# Shaping a minibinder against a permease

The target is a permease from Alphaproteobacteria.

Target sequence: MTSHTPETLIDISTDLLRSLHDSLRRARKASETYLAQFEADLEINPDTAALKPQIAKLDGLIRDIQKVEKTLVDHEKTSGATGMVAFDLCAARDEIERRLAGLRAAIHDADAAGGDG

Starting binder sequence: EEEEEEEAEELRRRWRRMRRRLKRRIKKNPSTLAGRILAEHARLFIRFYDRIFDKLFEVFGGSSAAREVAELVQDNFEEVLERFLERFDSQ

Modelled complex:
């Protein structure tokens, strides 16, 4: 009785995904702030044109993080829609396995998106 | 120039140290369903932050202009890392 119930495991998964999403959002916001500072510097001092390639790469990073955030939000919405039903143990395990498979797909999508650099 | 490379190396060492802590804990993790849940979420966490840090270090080469962002992102990672470690320890 000291092990987790299937419902508890689903709650742990949901909490971890929310923590990951919040962490990625904060990382994106930090990157956006830095990008805004670079863009302001260009407007004030066009001689900083050497920053344009770095701005483009940072913009790409921001877009990559946004794609990951969307994937996690979509996953969270789907999981939330199924999280209110009492399950037998097998059904709950099947749901957890589906969530794990979705995470693996999100990892693969992120790797493909980051490959453009 | 030399100062920027040392700052970049310091940030890379911090990132590698934190990542190694989590990877090591994942490898020790039991193959129970709860352990698999934690490990897969931790792997996702590492994967996304690997891309973030690779891009940050690549773009700026450790310039002081990027240090503030890198530190904030590392603090973010460390906060969630501690949550993972606590859950692994409570298995």
């Amino acid at each position: 009785m000291t092990s987790h119930t299937p419902e508890t495991l689903i709650d742990i998964s949901t909490d971890l995904l929310r923590s990951l999403h919040d962490s990625l959002r904060r990382a994106r916001k930090a990157s956006e702030t830095y990008l805004a500072q670079f863009e302001a510097d260009l407007e004030i001092n066009p001689d900083t044109a050497a920053l344009k390639p770095q701005i483009a790469k940072l913009d790409g990073l921001i877009r990559d993080i946004q794609k990951v955030e969307k994937t996690l939000v979509d996953h969270e919405k789907t999981s939330g829609a199924t999280g209110m039903v009492a399950f037998d143990l097998c059904a709950a395990r099947d749901e957890i396995e589906r969530r794990l498979a979705g995470l693996r797909a999100a990892i693969h999508d992120a790797d493909a998106a980051g490959g453009d650099g | 120039e030399e100062e920027e490379e040392e700052e970049a190396e310091e940030l890379r060492r911090r990132w590698r140290r934190m990542r190694r802590r989590l990877k090591r804990r994942i490898k020790k993790n039991p193959s129970t369903l709860a352990g698999r849940i934690l490990a897969e979420h931790a792997r996702l966490f590492i994967r996304f932050y690997d891309r973030i840090f690779d891009k940050l270090f690549e773009v700026f080469g450790g310039s002081s202009a990027a240090r503030e962002v890198a530190e904030l992102v590392q603090d973010n990672f460390e906060e969630v890392l501690e949550r993972f470690l606590e859950r692994f320890d409570s298995q």

All structures and binding outcomes described here are computed predictions, not measurements.

## Contacts along the binder's second and third helices

Problem: The starting design is the first baseline. Its Val59 rests against target Lys57, and its Val80 grazes target Ser19. What does V59L/V80P do?

Solution: Predicted affinity falls sharply, and no reliable pose emerges. Proline probably disrupts the third helix, although the two replacements are not separated here.

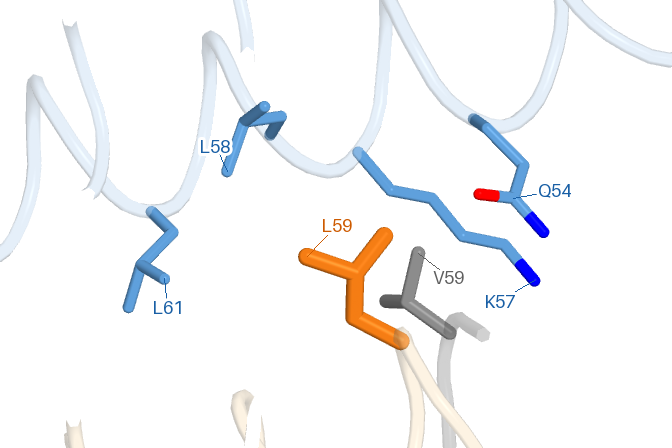
V59L near target Gln54, Lys57, Leu58 and Leu61, with the old side chain gray, the new one orange and target residues blue. Throughout, dashed lines are the polar contacts of just the one model drawn; only those that persist from model to model count as bonds in the text.

Problem: Binder Arg51 hydrogen-bonds to the backbone of target Ala110 and touches Ala113, while binder Gln91 has no steady partner. How does R51E/Q91K fare?

Solution: It is a much poorer predicted binder, with no dependable placement. The charge reversal at the contacting position is the likelier cause.

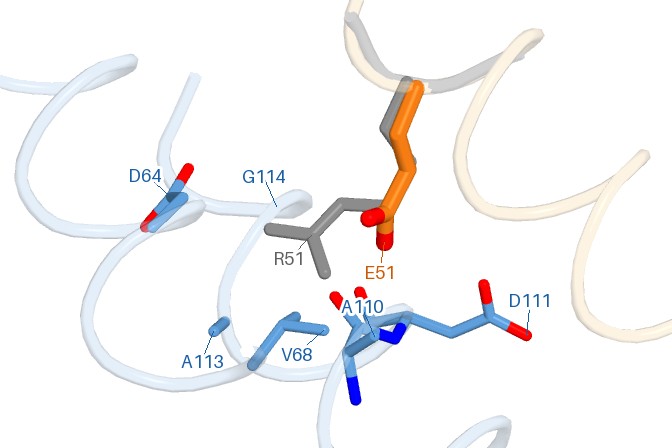
R51E laid onto the baseline pose, near target Asp64, Ala110 and Asp111.

Problem: Leu33, in the binder's second helix, lies against target Arg93 and Ile96. What follows from L33P?

Solution: The replacement is expected to reduce affinity. The pose becomes uncertain, perhaps because proline both shortens a hydrophobic contact and constrains the helical backbone.

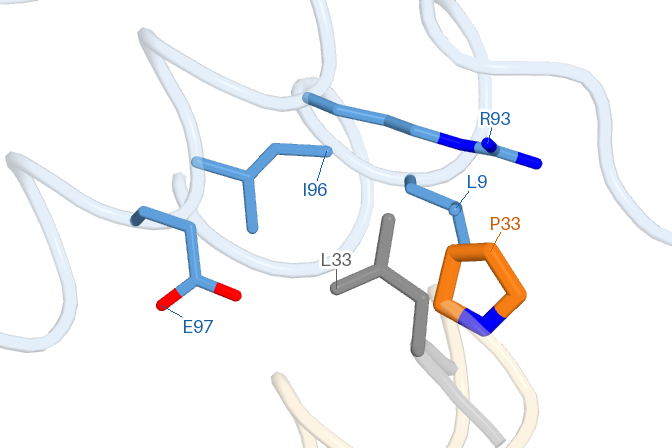
L33P laid onto the baseline pose, near target Leu9, Arg93 and Ile96.

Problem: Val69, in the binder's third helix, meets target Ala30 and Tyr34. What happens with V69L?

Solution: Predicted affinity rises greatly, and V69L joins the baseline. Leucine keeps both partners and adds target Ser31. Binder Tyr49, Ile52 and Val80 also settle against target Leu24, Leu61 and Ser19, respectively, suggesting that the longer side chain helps seat both helices.

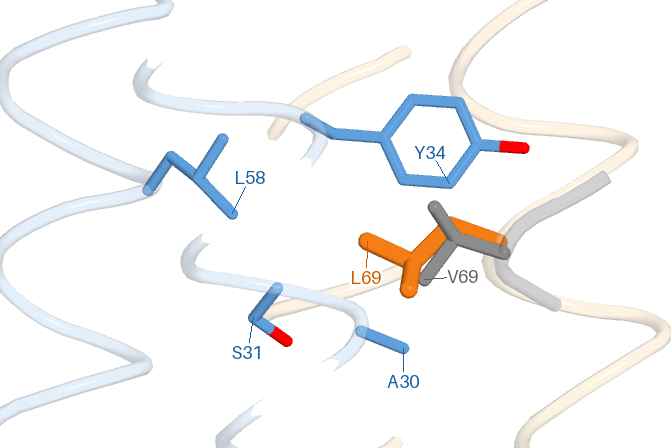
V69L beside target Ala30, Ser31 and Tyr34.

Problem: Binder Tyr49 hydrogen-bonds to the side chain and backbone of target Ser23 and leans on Leu24. How does Y49W compare?

Solution: Predicted binding is far weaker. Tryptophan finds no steady partner, the binder shifts, and contacts with target Ile96, Glu97 and Leu100 are lost. The site seems to suit tyrosine's smaller ring and its hydroxyl.

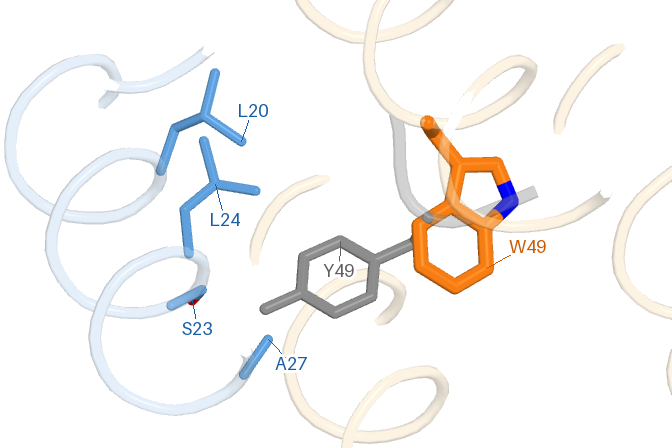
Y49W near target Leu20, Ser23 and Leu24.

Problem: Binder Leu33 now touches target Leu9 and Ile96, and binder Asn76 hydrogen-bonds to target Arg26. What comes of L33F/N76Q?

Solution: The pair is predicted to be very damaging and yields no trustworthy pose. Both replacements add size while keeping similar chemistry, so either might overfill its site.

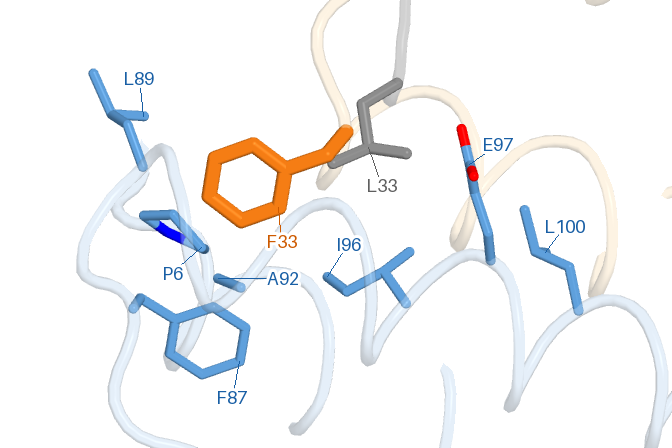
L33F among target Pro6, Phe87, Leu89 and Ile96.

Problem: Binder Leu69 sits against target Ala30, Ser31 and Tyr34. What does its isomer do in L69I?

Solution: Predicted affinity drops steeply, and the binder cannot be placed reliably. Shape appears to matter here: isoleucine, like the earlier valine, branches next to the backbone, whereas leucine branches farther out.

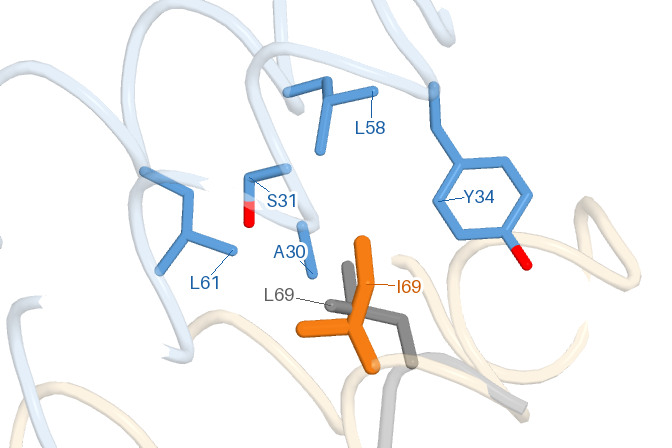
L69I beside target Ala30, Ser31 and Tyr34.

## Salt bridges and polar neighbors

Problem: Binder Arg87 lies along target Ile12 and Leu16 and forms a salt bridge with Asp15. What is the effect of R87M?

Solution: This is a far poorer predicted binder. Methionine touches target Leu9, Ile12 and Ser13 in a shifted pose, where binder Leu33 and Ile37 leave target Leu9. The salt bridge, which methionine cannot form, may keep the helices aligned.

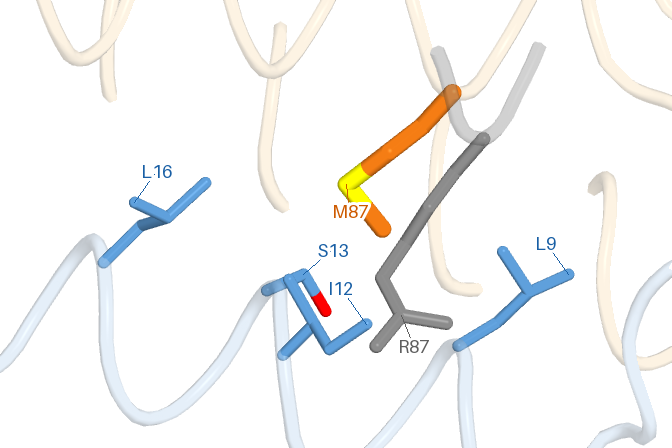
R87M near target Leu9, Ile12 and Ser13, with the old binder laid onto the new pose.

Problem: Binder Arg36 pairs with target Glu97, and binder Gln91 brushes target Thr2. Where does R36A/Q91M lead?

Solution: It is expected to reduce affinity greatly. Ala36 has no steady contact, and Met91 only skims target Leu9. The binder shifts, and its Glu40 loses target Leu100 and Arg104. Removing arginine's charge may contribute, but neither replacement is tested alone.

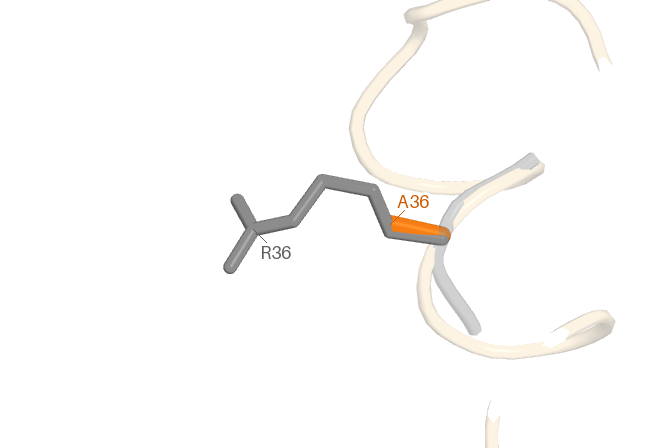
R36A with the old binder laid onto the new pose and no target residue close enough to draw.

Problem: Binder Val80 now rests on target Ser19. How does V80T, similar in shape but polar, perform?

Solution: Predicted binding is weaker. Threonine hydrogen-bonds to target Ser23, while binder Arg87 loses its contact with target Ile12. The new bond may not repay the cost of stripping water from a hydroxyl.

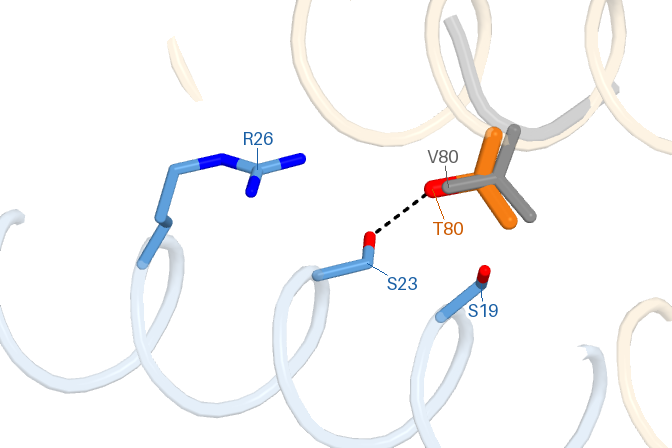
V80T near target Ser19, Ser23 and Arg26.

Problem: Binder Arg51 forms a salt bridge with target Asp64 and bonds to the Ala110 backbone. Binder Leu72 hardly reaches target Ala30. What does R51Y/L72V bring?

Solution: Predicted affinity falls a long way. Tyr51 hydrogen-bonds to target Asp64, Val72 stays marginal, and salt bridges to target Glu97 and Arg104 disappear. The missing positive charge is a plausible cause, though this round does not isolate it.

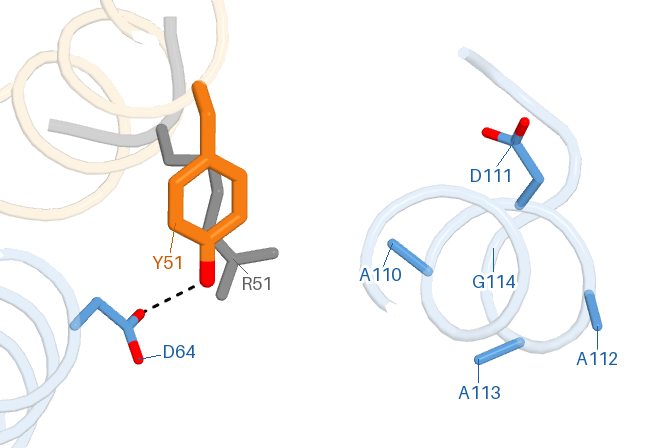
R51Y near target Asp64, Ala110 and Asp111.

Problem: With binder Arg51 still linking target Asp64 and Ala110, what does R51E do alone?

Solution: It is predicted to be severely damaging, leaving no convincing pose. Target Asp64 and Asp111 probably repel glutamate, and a preference for positive charge fits every replacement tried here.

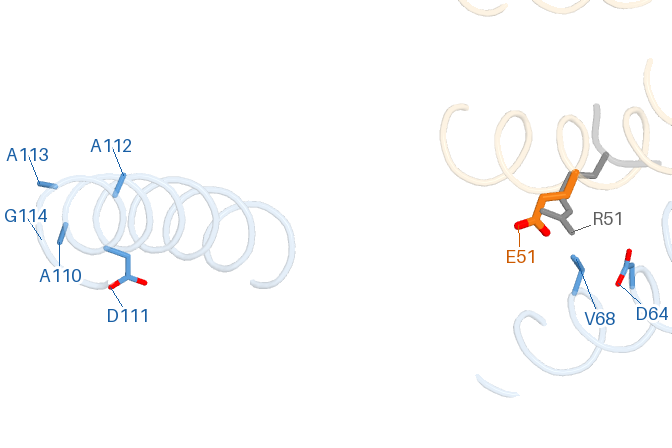
R51E near target Asp64, Val68, Ala110 and Asp111.

Problem: Binder Lys55 touches target Leu61 and pairs with Asp64, while binder Leu69 contacts target Ala30, Ser31 and Tyr34. What about K55N/L69S?

Solution: Predicted binding is much weaker, with no settled arrangement. One replacement removes a charge and the other a hydrophobic side chain, and either loss could be responsible.

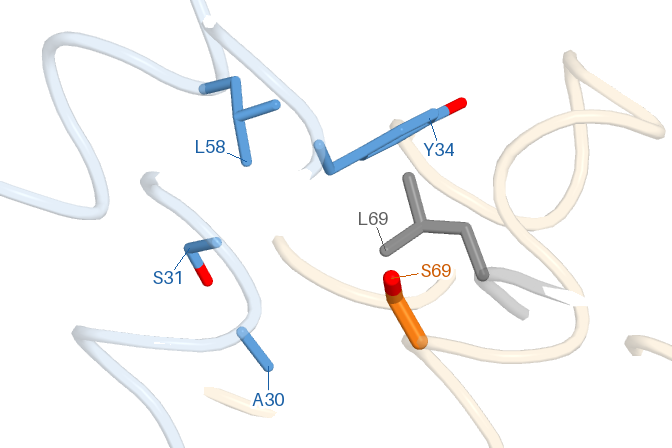
L69S beside target Ala30, Ser31 and Tyr34.

## The target's leucine-rich face and the region around its Phe38

Problem: Binder Leu38 only grazes target Ile12 and Leu16, whereas binder Phe48 nestles among target Leu20, Leu24, Val68 and Leu72. How does L38I/F48A turn out?

Solution: The pair is expected to enhance affinity, and both replacements enter the baseline. Ile38 engages target Ile12 and Leu16, and Ala48 meets target Ile107. Binder Arg51 gains a salt bridge to target Asp111, while binder Arg36, Glu40 and Arg47 lose theirs. The second helix may fit more comfortably, but neither replacement can be credited alone.

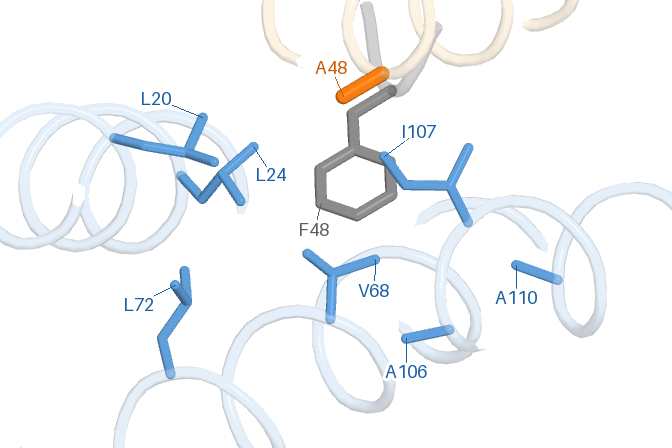
F48A among target Leu20, Leu24, Val68, Leu72 and Ile107.

Problem: Binder Ala65 faces target Tyr34 and Phe38. What does A65M do to this contact?

Solution: It is predicted to be tolerated, with no clear gain, so the baseline keeps alanine. Methionine touches the same rings, suggesting that there is room for it but little more to reach.

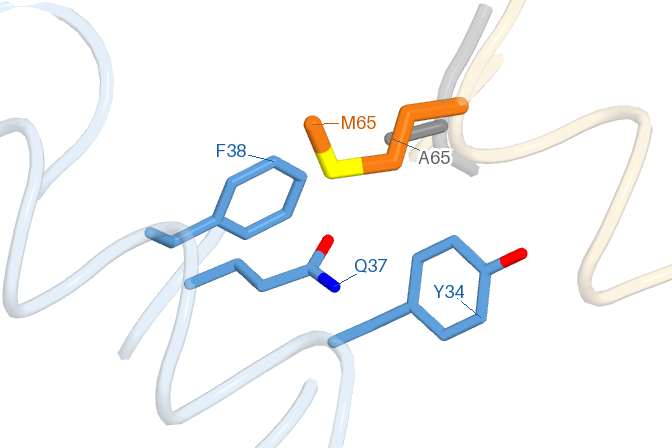
A65M beside target Tyr34, Gln37 and Phe38.

Problem: Binder His41 hydrogen-bonds to target Ser13 amid Leu16, Leu17 and Leu100. What results from H41I?

Solution: Predicted affinity falls. Isoleucine keeps those neighbors but cannot form the hydrogen bond, and binder Ala48 loses target Ile107. Serine in such hydrophobic surroundings probably benefits from a polar partner.

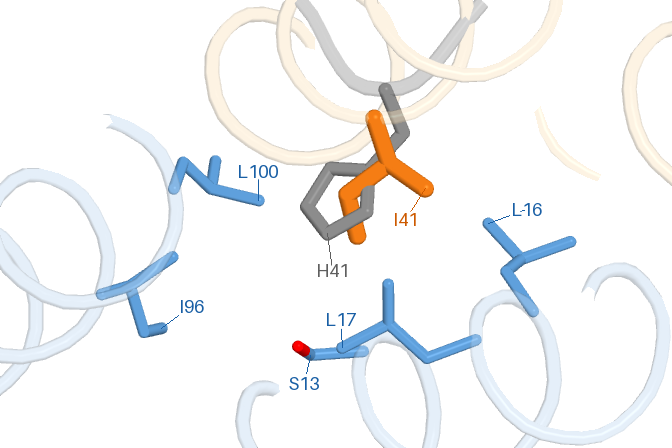
H41I among target Ser13, Leu16, Leu17 and Leu100.

Problem: Binder Val59 touches target Gln54 and Lys57, and its backbone hydrogen-bonds to that glutamine. How does V59Q fare?

Solution: Predicted binding is about the same, and valine stays. The new side chain retains only target Lys57, so the Gln54 contacts seem to add little.

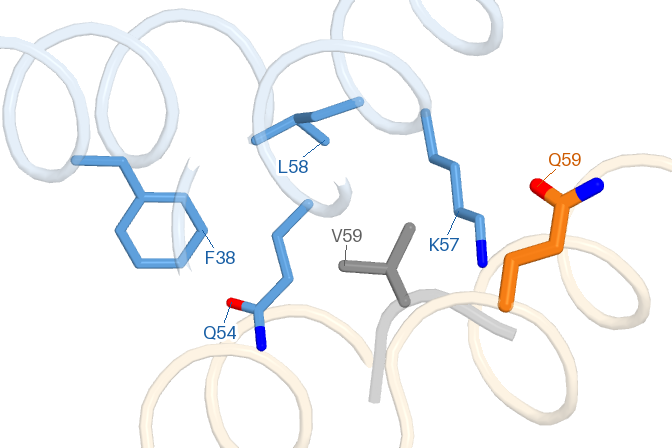
V59Q near target Phe38, Gln54 and Lys57.

Problem: Binder His41 bonds to target Ser13, and binder Ala65 meets target Tyr34 and Phe38. What does H41I/A65E do?

Solution: The result is a much poorer predicted binder. The Ser13 bond is lost, and Glu65 keeps only target Phe38 while lying near target Asp41. The drop exceeds that of H41I alone, which suggests an added cost from charge repulsion.

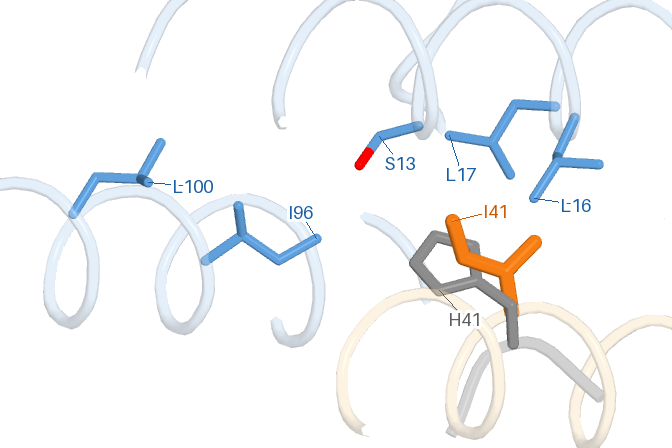
H41I, from H41I/A65E, near target Ser13, Leu16 and Leu17.

Problem: Arg19, in the binder's first helix, has no steady target contact, while its His41 bonds to target Ser13. What follows from R19K/H41I?

Solution: Predicted binding is weaker, as with H41I alone. Lys19 also lacks a partner, and Ile41 touches target Ser13, Leu16 and Leu17 without a hydrogen bond. Losing histidine likely explains the decline.

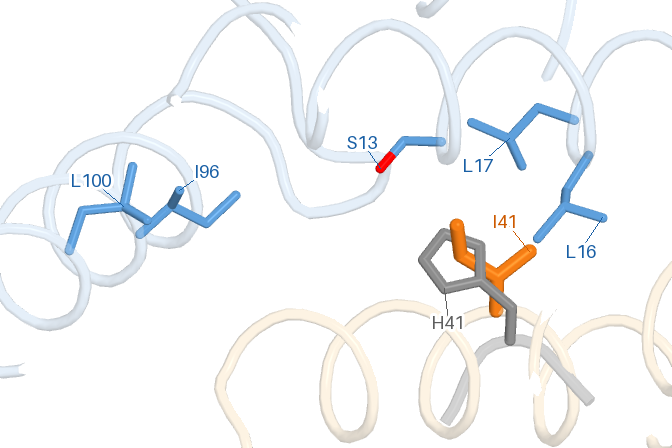
H41I, from R19K/H41I, near target Ser13, Leu16 and Leu17.

## The whole interface

The best design carries L38I/F48A/V69L. It is a far better predicted binder than the start, and its interface is modelled with confidence.

Final sequence: EEEEEEEAEELRRRWRRMRRRLKRRIKKNPSTLAGRIIAEHARLFIRAYDRIFDKLFEVFGGSSAARELAELVQDNFEEVLERFLERFDSQ

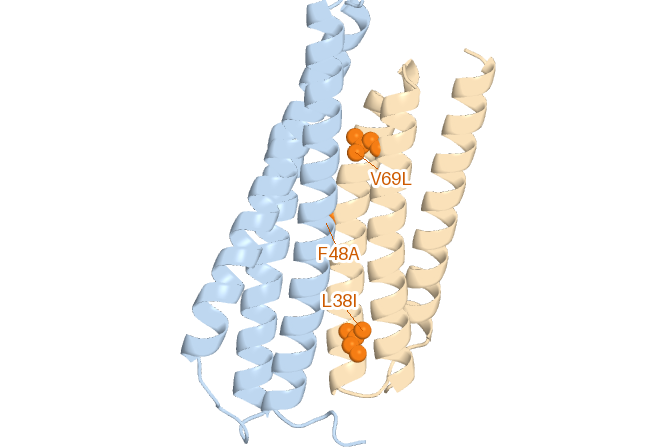
The final complex, with the target pale blue, the binder pale orange and the side chains that differ from the start as orange spheres.

The predictions favor two binder helices with closely fitted hydrophobic side chains. The clearest case is leucine at position 69, against target Ala30, Ser31 and Tyr34. Ile38 and Ala48 are favored as a pair, and Leu33 and Val80 are best retained. Among the polar contacts, the predictions favor His41 and Tyr49 as hydrogen-bond partners for target Ser13 and Ser23, Arg51 near target Asp64 and Asp111, and Arg87 opposite target Asp15.

Binder positions 59 and 65 appear more permissive, accepting glutamine and methionine, respectively. The predictions argue against proline in the contacting helices, acidic residues facing target aspartates, branching next to the backbone at position 69, and hydrophobic replacements for the polar residues at positions 41, 49 and 87.